# A helical minibinder against a Micrococcaceae anti-sigma factor

The starting design is an 83-residue minibinder that sets two helices against an anti-sigma factor from Micrococcaceae, or possibly one domain of that protein. All structures and outcomes described here are computed predictions, and none comes from an experiment.

Starting design: SKEEIKKILKEEKAAVKKIRKERIKVRRAAEKLVVETAKKNPGISFADAVKIKRPIYKEKAAKYQQQIAKEEAKYQKLLDAAN

Target: MNSSHLVRYLTDPRGPEEVLPALEPAELAELLDALYQNLDTPEPEFGAEAWYEMAVEESCRRAASPDGASQRLA

This is the structural model for those sequences.
């Protein structure tokens, strides 16, 4: 995931609380990797660490709840 | 002279790293305020809180870029004198 793609997440008006539960497992893994790489640079994007903490929490929530599915309508 | 150059480069790296660590602390504190602002103000989205806080963080952080440039210039003079 390139830096412009990461910025799309960081500026999403829905915010991490709505976006993260809706991500597919591969998308969440990609986002975690991109956030980790960005945070390892000399000047990370503003907001990246907040997103990373919440993305880690979402990953942990999914691991504790084996249903694993993203949000869907009944 | 070789040992002097090696020492100067090591000292520069350490000095710049220290300044970057302070900038990281400022960024982390500002990001915590973003989260708190969004929680305390239900009418403000997370994205809106980021838009409000980003320029405030950038203003607070501007001095660290100047400090890094100052340190780099200082150590460049020392390197020139050591050659």
């Amino acid at each position: 995931m390139n830096s412009s793609h990461l910025v799309r997440y960081l500026t999403d008006p829905r915010g991490p609380e709505e976006v993260l539960p809706a991500l597919e497992p591969a998308e969440l893994a990609e986002l975690l990797d991109a956030l980790y790489q960005n945070l390892d640079t000399p000047e990370p994007e503003f907001g990246a660490e907040a997103w990373y903490e919440m993305a880690v929490e979402e990953s942990c929530r999914r691991a504790a709840s084996p249903d694993g599915a993203s949000q869907r309508l009944a | 002279s070789k040992e002097e150059i090696k020492k100067i480069l090591k000292e520069e790296k350490a000095a710049v790293k220290k300044i970057r660590k302070e900038r990281i602390k400022v960024r982390r504190a500002a990001e915590k305020l973003v989260v708190e602002t969004a929680k305390k103000n239900p009418g403000i989205s997370f994205a809106d809180a980021v838009k409000i806080k980003r320029p405030i963080y950038k203003e607070k952080a501007a001095k660290y870029q100047q400090q890094i440039a100052k340190e780099e210039a200082k150590y460049q003079k020392l390197l020139d004198a050591a050659n």

The binder sits over a target loop running from P42 to G47. Target F46, in that loop, lies among binder A30 and V34 from helix 1 and V50, K53, R54 and Y57 from helix 2. Binder R23 and E31 hydrogen-bond to the target's backbone, while binder R27 and R28 form salt bridges with target E49. The binder also has an F46 of its own, which rests by target W51.

Each step edits the best design so far and is compared with it.

## The target's backbone and the patch around W51

Step 1 is E31S. Binder E31 lies against target F46, G47 and E49 and hydrogen-bonds to the backbone of G47, E49 and A50. Computed binding goes down, and the binder has no reliable pose. Backbone NH groups at the start of a helix are good partners for a carboxylate, and serine is probably too short to replace it there.

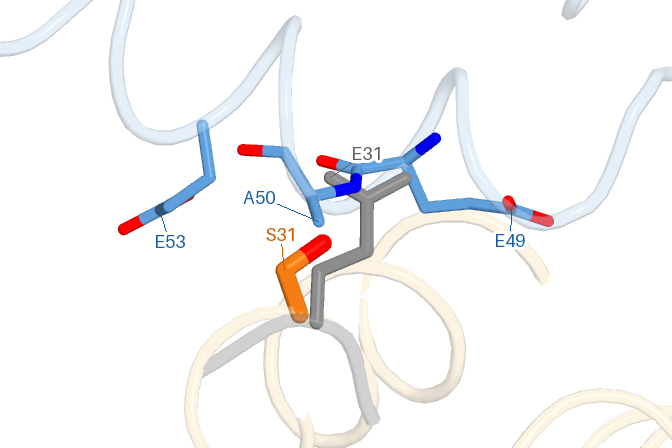
E31S near target E49, A50 and E53, with the old binder overlaid on the new pose, the old side chain gray, the new one orange and target residues blue. Throughout, dashed lines are the polar contacts of just the one model drawn; the text counts only contacts that most of the models share.

Step 2, E31M, replaces the same backbone-binding glutamate with a side chain of similar reach. Again computed binding goes down, leaving the binder's placement uncertain. Methionine lacks the carboxylate oxygens, which suggests that length alone is not enough. E31 stays.

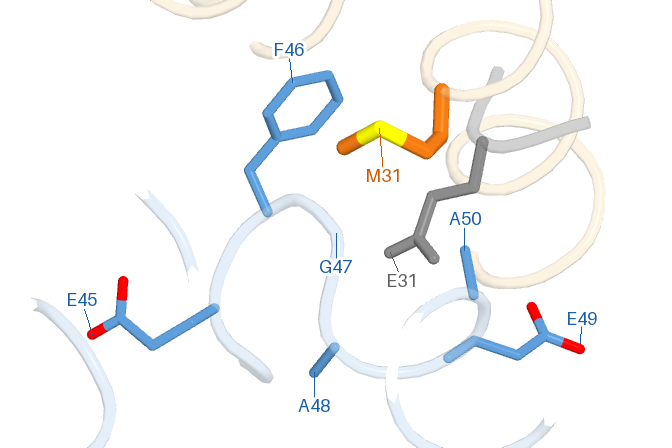
E31M beside the target stretch from E45 to A50.

Step 3 makes F46V in the binder, whose phenylalanine touches target G15, P16 and W51. Computed binding goes down, and no dependable pose emerges. Proline and tryptophan both pack well against aromatic rings, and the small, branched valine likely cannot span this patch. The starting design remains the best so far.

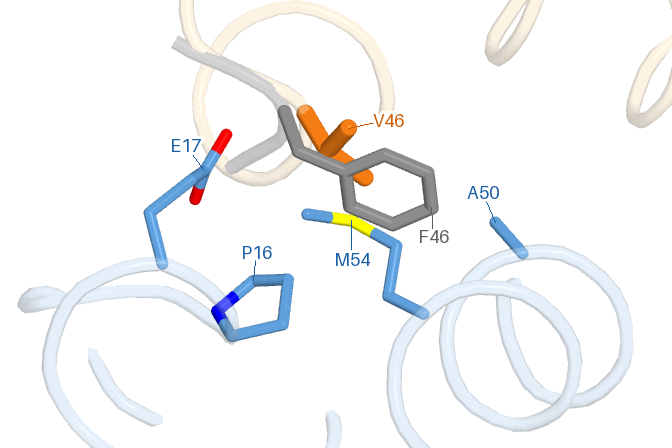
Binder F46V near target P16, E17, A50 and M54, with the old binder overlaid on the new pose.

## Around target F46

In step 4 the edit is R54E, at a binder arginine that flanks target F46. Computed binding goes up, and the edit is carried forward. The glutamate still touches that ring, and binder R20 gains a contact with target P42. The target loop is acidic, so a negative charge is not an obvious fit, and the contacts do not fully explain the gain.

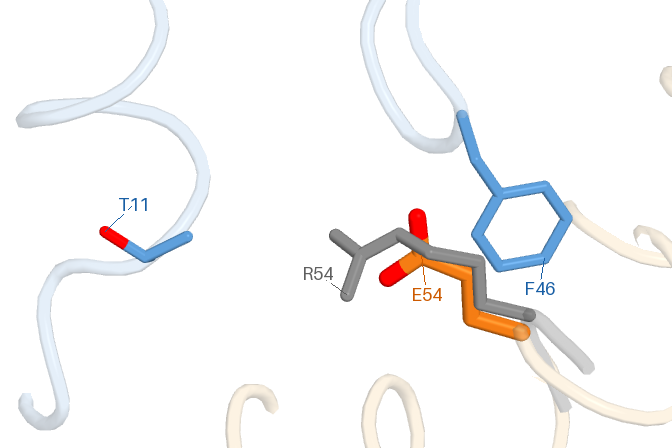
R54E with target T11 and F46.

Step 5, K53A, shortens another binder neighbor of target F46. With this edit computed binding goes down, so lysine stays. Alanine still contacts the ring, but its methyl group probably covers less of it than the long hydrocarbon stem of lysine does.

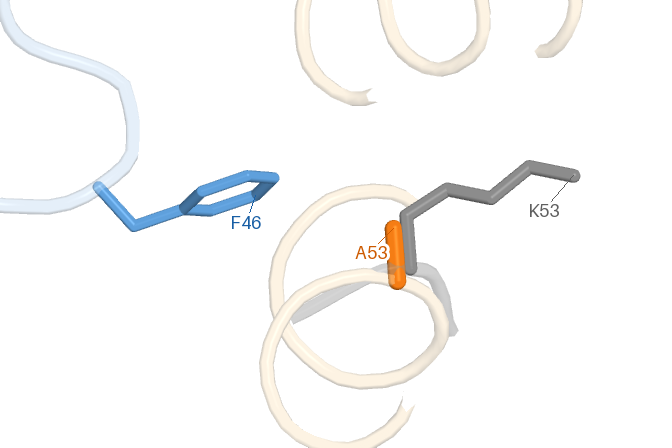
K53A beside target F46.

Step 6 combines R23A+E54D. In the best design so far, binder R23 rests against target E43, and binder E54 against target F46. Computed binding goes down sharply, with no trustworthy pose, and neither edit is kept. Both shorten a contacting side chain, and this step alone cannot divide the loss between them.

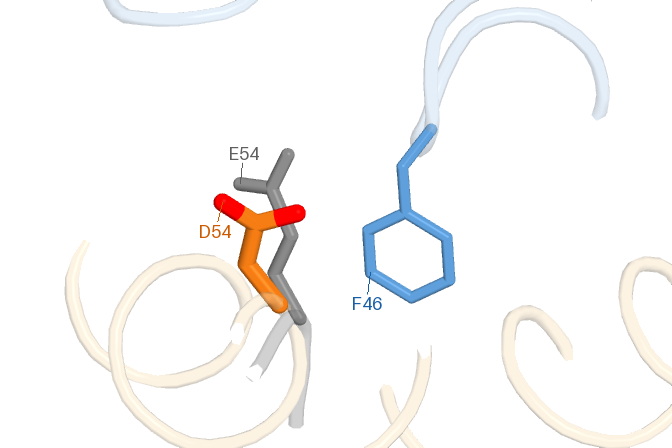
The E54D edit of step 6 beside target F46.

Step 7 makes E54D alone, removing one methylene from the binder side chain next to target F46. Computed binding again goes down sharply, and the pose is unresolved. This edit is therefore enough for a large loss without R23A. Since the charge is unchanged, the likely causes are aspartate's shorter reach and its weaker tendency to form a helix. E54 is retained.

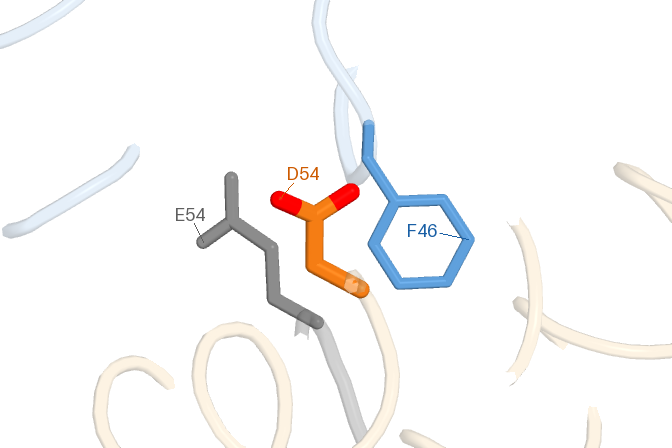
E54D on its own beside target F46.

Step 8 is V50M, at a binder valine that also contacts target F46. Computed binding goes up, and V50M joins R54E in the best design so far. Methionine reaches both F46 and G47 of the target, while binder R20 loses its contact with target P42. The longer, flexible side chain plausibly follows the loop more closely, and it also suits a helix better than valine.

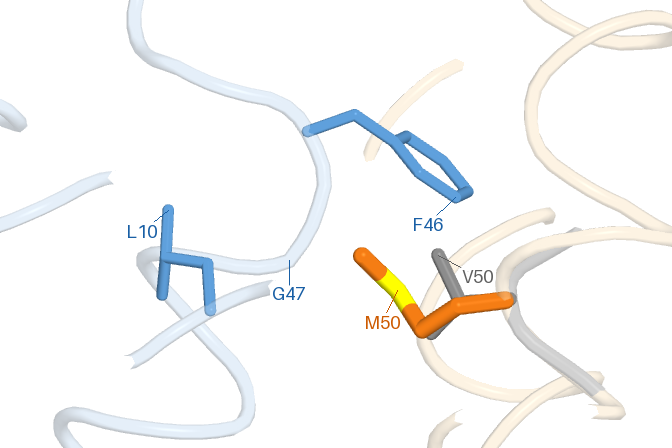
V50M with target L10, F46 and G47.

Step 9, E54W, puts a large aromatic group where the binder's glutamate meets target F46. Computed binding goes down steeply, the binder cannot be placed with confidence, and the edit is dropped. Tryptophan may crowd the site. Taken together, the variants suggest a position with a preferred size, where aspartate is too short, tryptophan too bulky, and the long but flexible arginine tolerable.

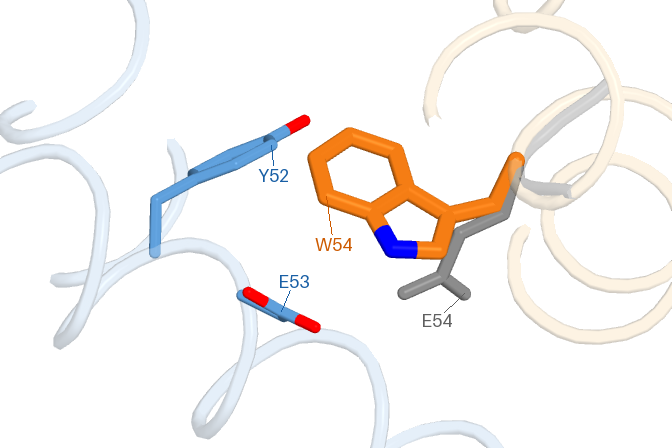
E54W near target Y52 and E53, with the old binder overlaid on the new pose.

## The aromatic residues of helix 2

Step 10 makes F46L in the binder, whose ring now lies against target P16, A50, W51 and M54. Computed binding goes down by a wide margin, with no settled pose. Leucine is hydrophobic, as valine is, so this patch seems to call for the size and flat face of phenylalanine as well as its nonpolar character. The phenylalanine stays.

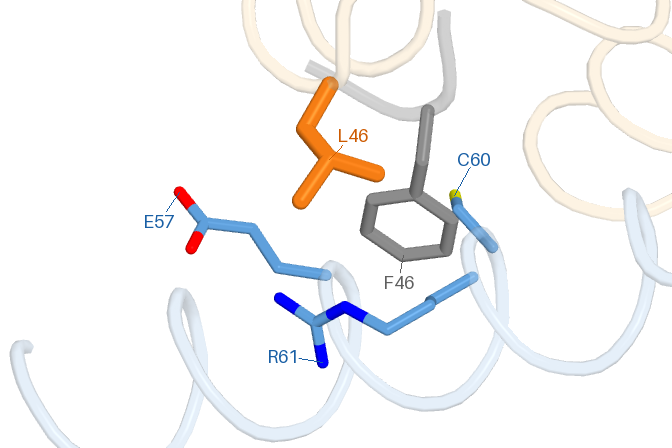
Binder F46L near target E57, C60 and R61, with the old binder overlaid on the new pose.

Step 11 is Y57V, at a binder tyrosine that leans on target F46. Here computed binding goes down sharply, and the prediction offers no reliable arrangement of the chains. Swapping a broad ring for valine probably opens one wall of the pocket around the target's phenylalanine. Y57 is kept.

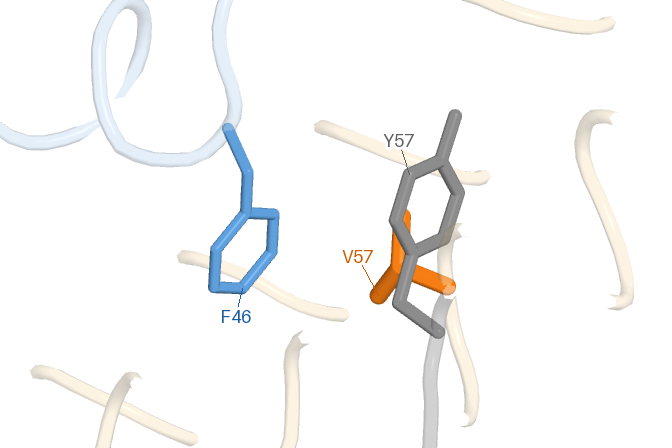
Y57V beside target F46.

## The polar contacts from target P42 to A50

Step 12 reverses two binder charges with R20E+E59K. Neither old residue has a lasting contact with the target at this stage. Computed binding goes up, and both edits are carried forward. Binder E20 only grazes target P42, and K59 makes no consistent contact. The contacts do not explain the gain, and neither edit can be credited separately.

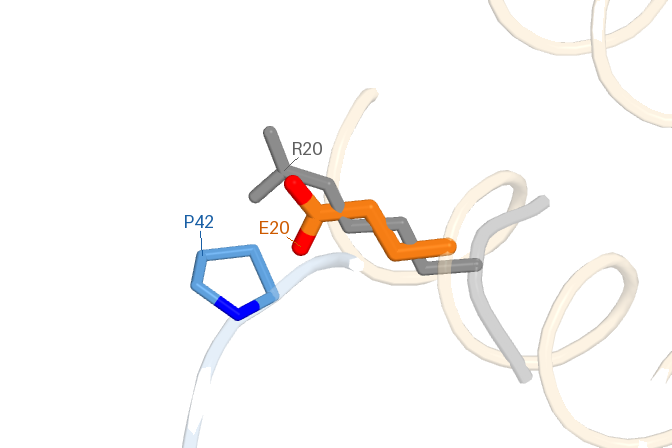
R20E beside target P42.

Step 13 makes R23A alone. Binder R23 now lies along target E43 and forms a salt bridge with it. Computed binding goes down, so arginine stays. Alanine has no stable contact with the target, although binder Q65 picks up a hydrogen bond to target E43. That neutral partner apparently does not make up for the lost charge pair and packing.

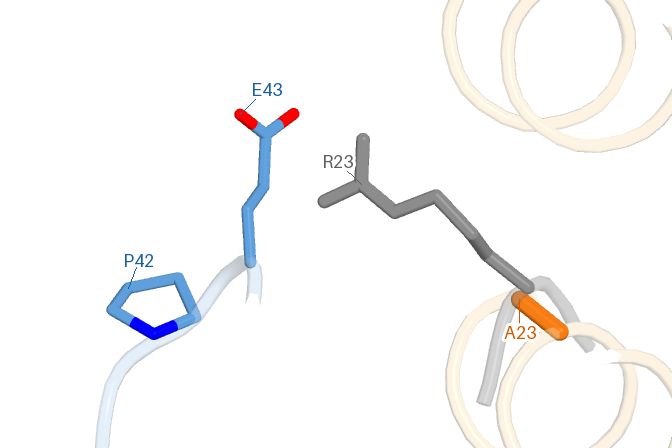
R23A with target P42 and E43.

Step 14, R23Y, exchanges the same partner of target E43 for a polar aromatic residue. Computed binding goes down steeply, no convincing pose remains, and the edit is set aside. Like alanine, tyrosine cannot form the salt bridge. Its rigid ring may also obstruct the loop, which would account for the larger loss.

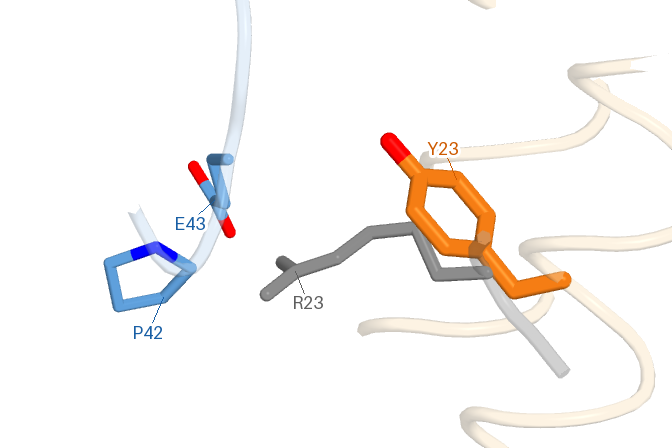
R23Y with target P42 and E43.

Step 15 is R27F. Binder R27 rests on target P44 and makes a salt bridge with target E49. Computed binding goes down sharply, and R27 is retained. The new phenylalanine touches target P44 and F46, but the salt bridge is gone. Nonpolar contact appears to be a poor substitute for charge pairing at this acidic part of the target.

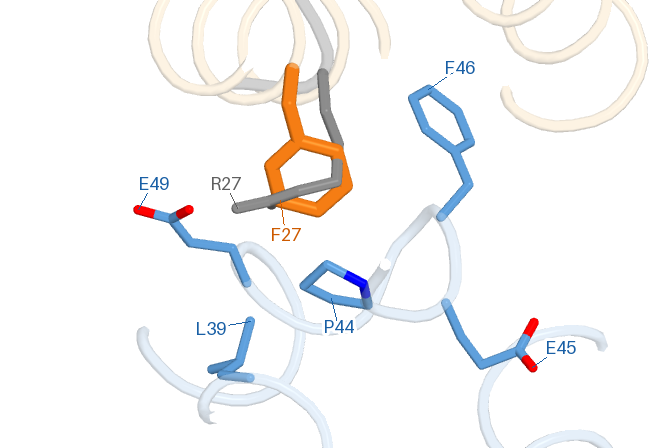
R27F among target L39, P44, E45, F46 and E49.

Step 16 makes E31F, at the binder glutamate that touches target F46 and hydrogen-bonds to the backbone of target G47, E49 and A50. Computed binding goes down a long way, with the pose in doubt, so E31 stays. As with serine and methionine, the carboxylate is missing. A bulky ring may additionally shut water away from backbone groups left without a partner.

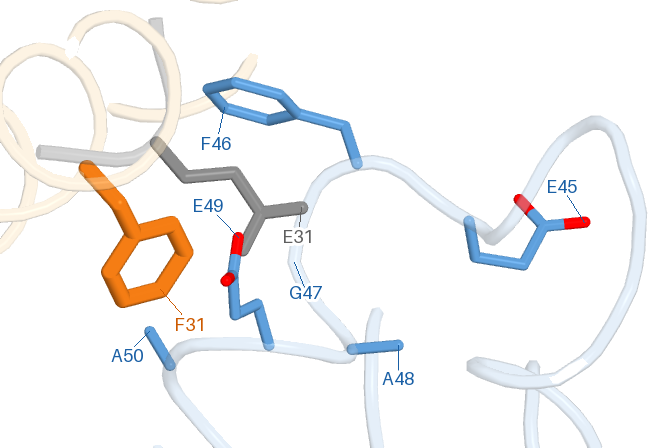
E31F beside the target stretch from E45 to A50.

Step 17 pairs E31K+V34M, changing that same backbone-binding glutamate and a binder valine that contacts target F46. Computed binding goes down sharply, there is no dependable pose, and both edits are discarded. Lysine's charged amine cannot accept hydrogen bonds from backbone NH groups, which fits the other results at position 31. Even so, its effect cannot be separated from that of V34M.

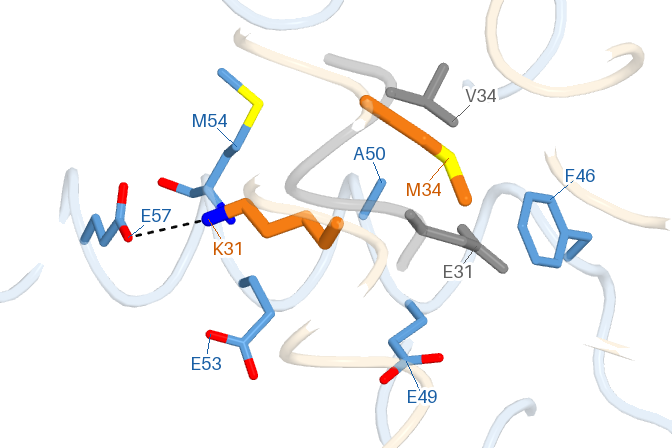
E31K+V34M near target F46, E49, A50, E53, M54 and E57, with the old binder overlaid on the new pose.

## The nonpolar contacts of helix 2

Step 18 is K53F, at the binder lysine lying alongside target F46. Computed binding goes up, and the edit is carried forward. Phenylalanine contacts the same target residue, now ring against ring. The predicted order of alanine, then lysine, then phenylalanine suggests that this position benefits from more nonpolar surface.

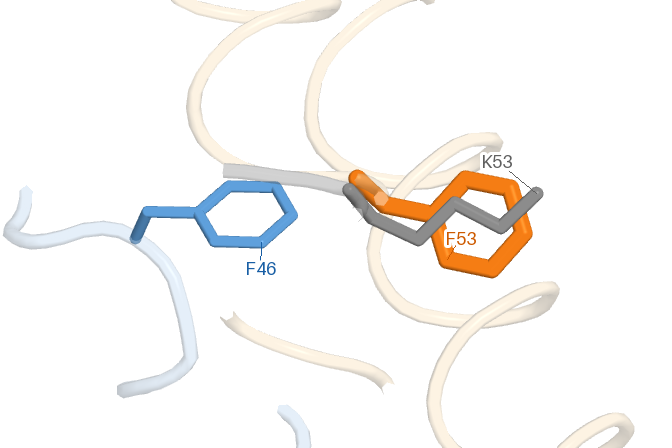
K53F beside target F46.

Step 19 makes F46N in the binder, replacing the ring that touches target P16, A50, W51 and M54. Computed binding goes down steeply, the binder has no well-defined placement, and the edit is not kept. Asparagine is small and polar, a likely mismatch for this nonpolar patch. Like valine and leucine, it lacks the broad aromatic face.

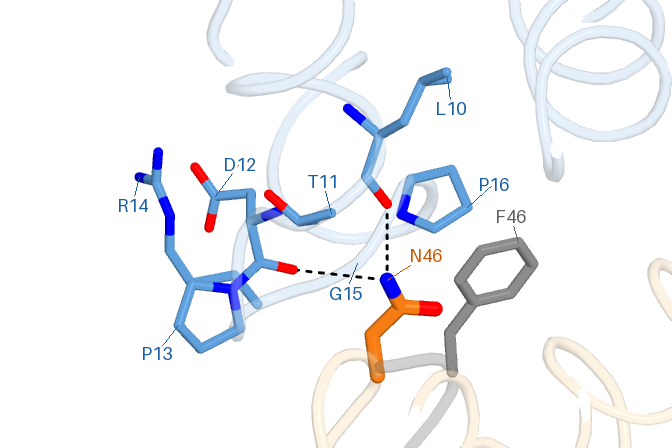
Binder F46N beside the target stretch from L10 to P16.

## The whole interface

The best design overall comes from step 18 and differs from the start by R20E+V50M+K53F+R54E+E59K. Its computed binding is far above that of the starting design, and its interface is predicted with confidence.

Final design: SKEEIKKILKEEKAAVKKIEKERIKVRRAAEKLVVETAKKNPGISFADAMKIFEPIYKKKAAKYQQQIAKEEAKYQKLLDAAN

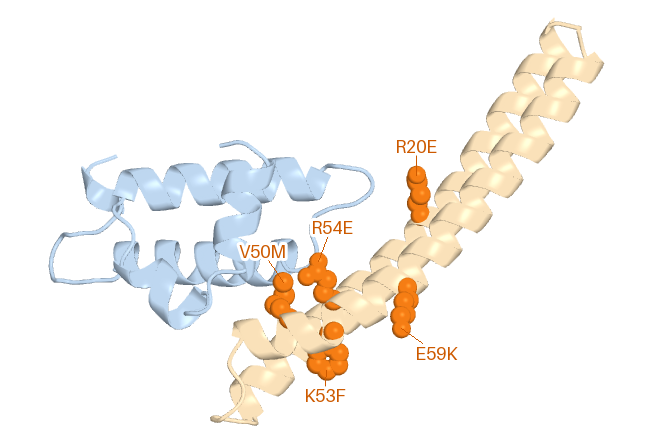
The final complex, with the target pale blue, the binder pale orange and the side chains that differ from the start shown as orange spheres.

The predictions favor a binder that closely encloses target F46. On binder helix 2, that means a flexible methionine at 50, aromatic rings at 53 and 57, and glutamate at 54, with A30 and V34 completing the pocket from helix 1. Next to this pocket, the binder's own F46 covers target P16, A50, W51 and M54, and it outranks every replacement tried.

Along binder helix 1, the predictions favor specific polar partners: glutamate at 31 for the target's backbone, arginine at 23 for target E43, and arginine at 27 for target E49. Binder R28 also pairs with target E49, though no step tests it. Binder E20 and K59 are favored as a pair, for reasons the contacts leave open.

The changes to avoid, according to the predictions, are removing the carboxylate at binder position 31, trading the arginines at 23 or 27 for neutral side chains, shrinking the residues at 46, 53 or 57, and placing a shorter or much bulkier residue at 54. Added nonpolar surface raises computed binding at 50 and 53, beside the target's phenylalanine, but lowers it where it displaces a salt bridge or hydrogen bonds to the backbone.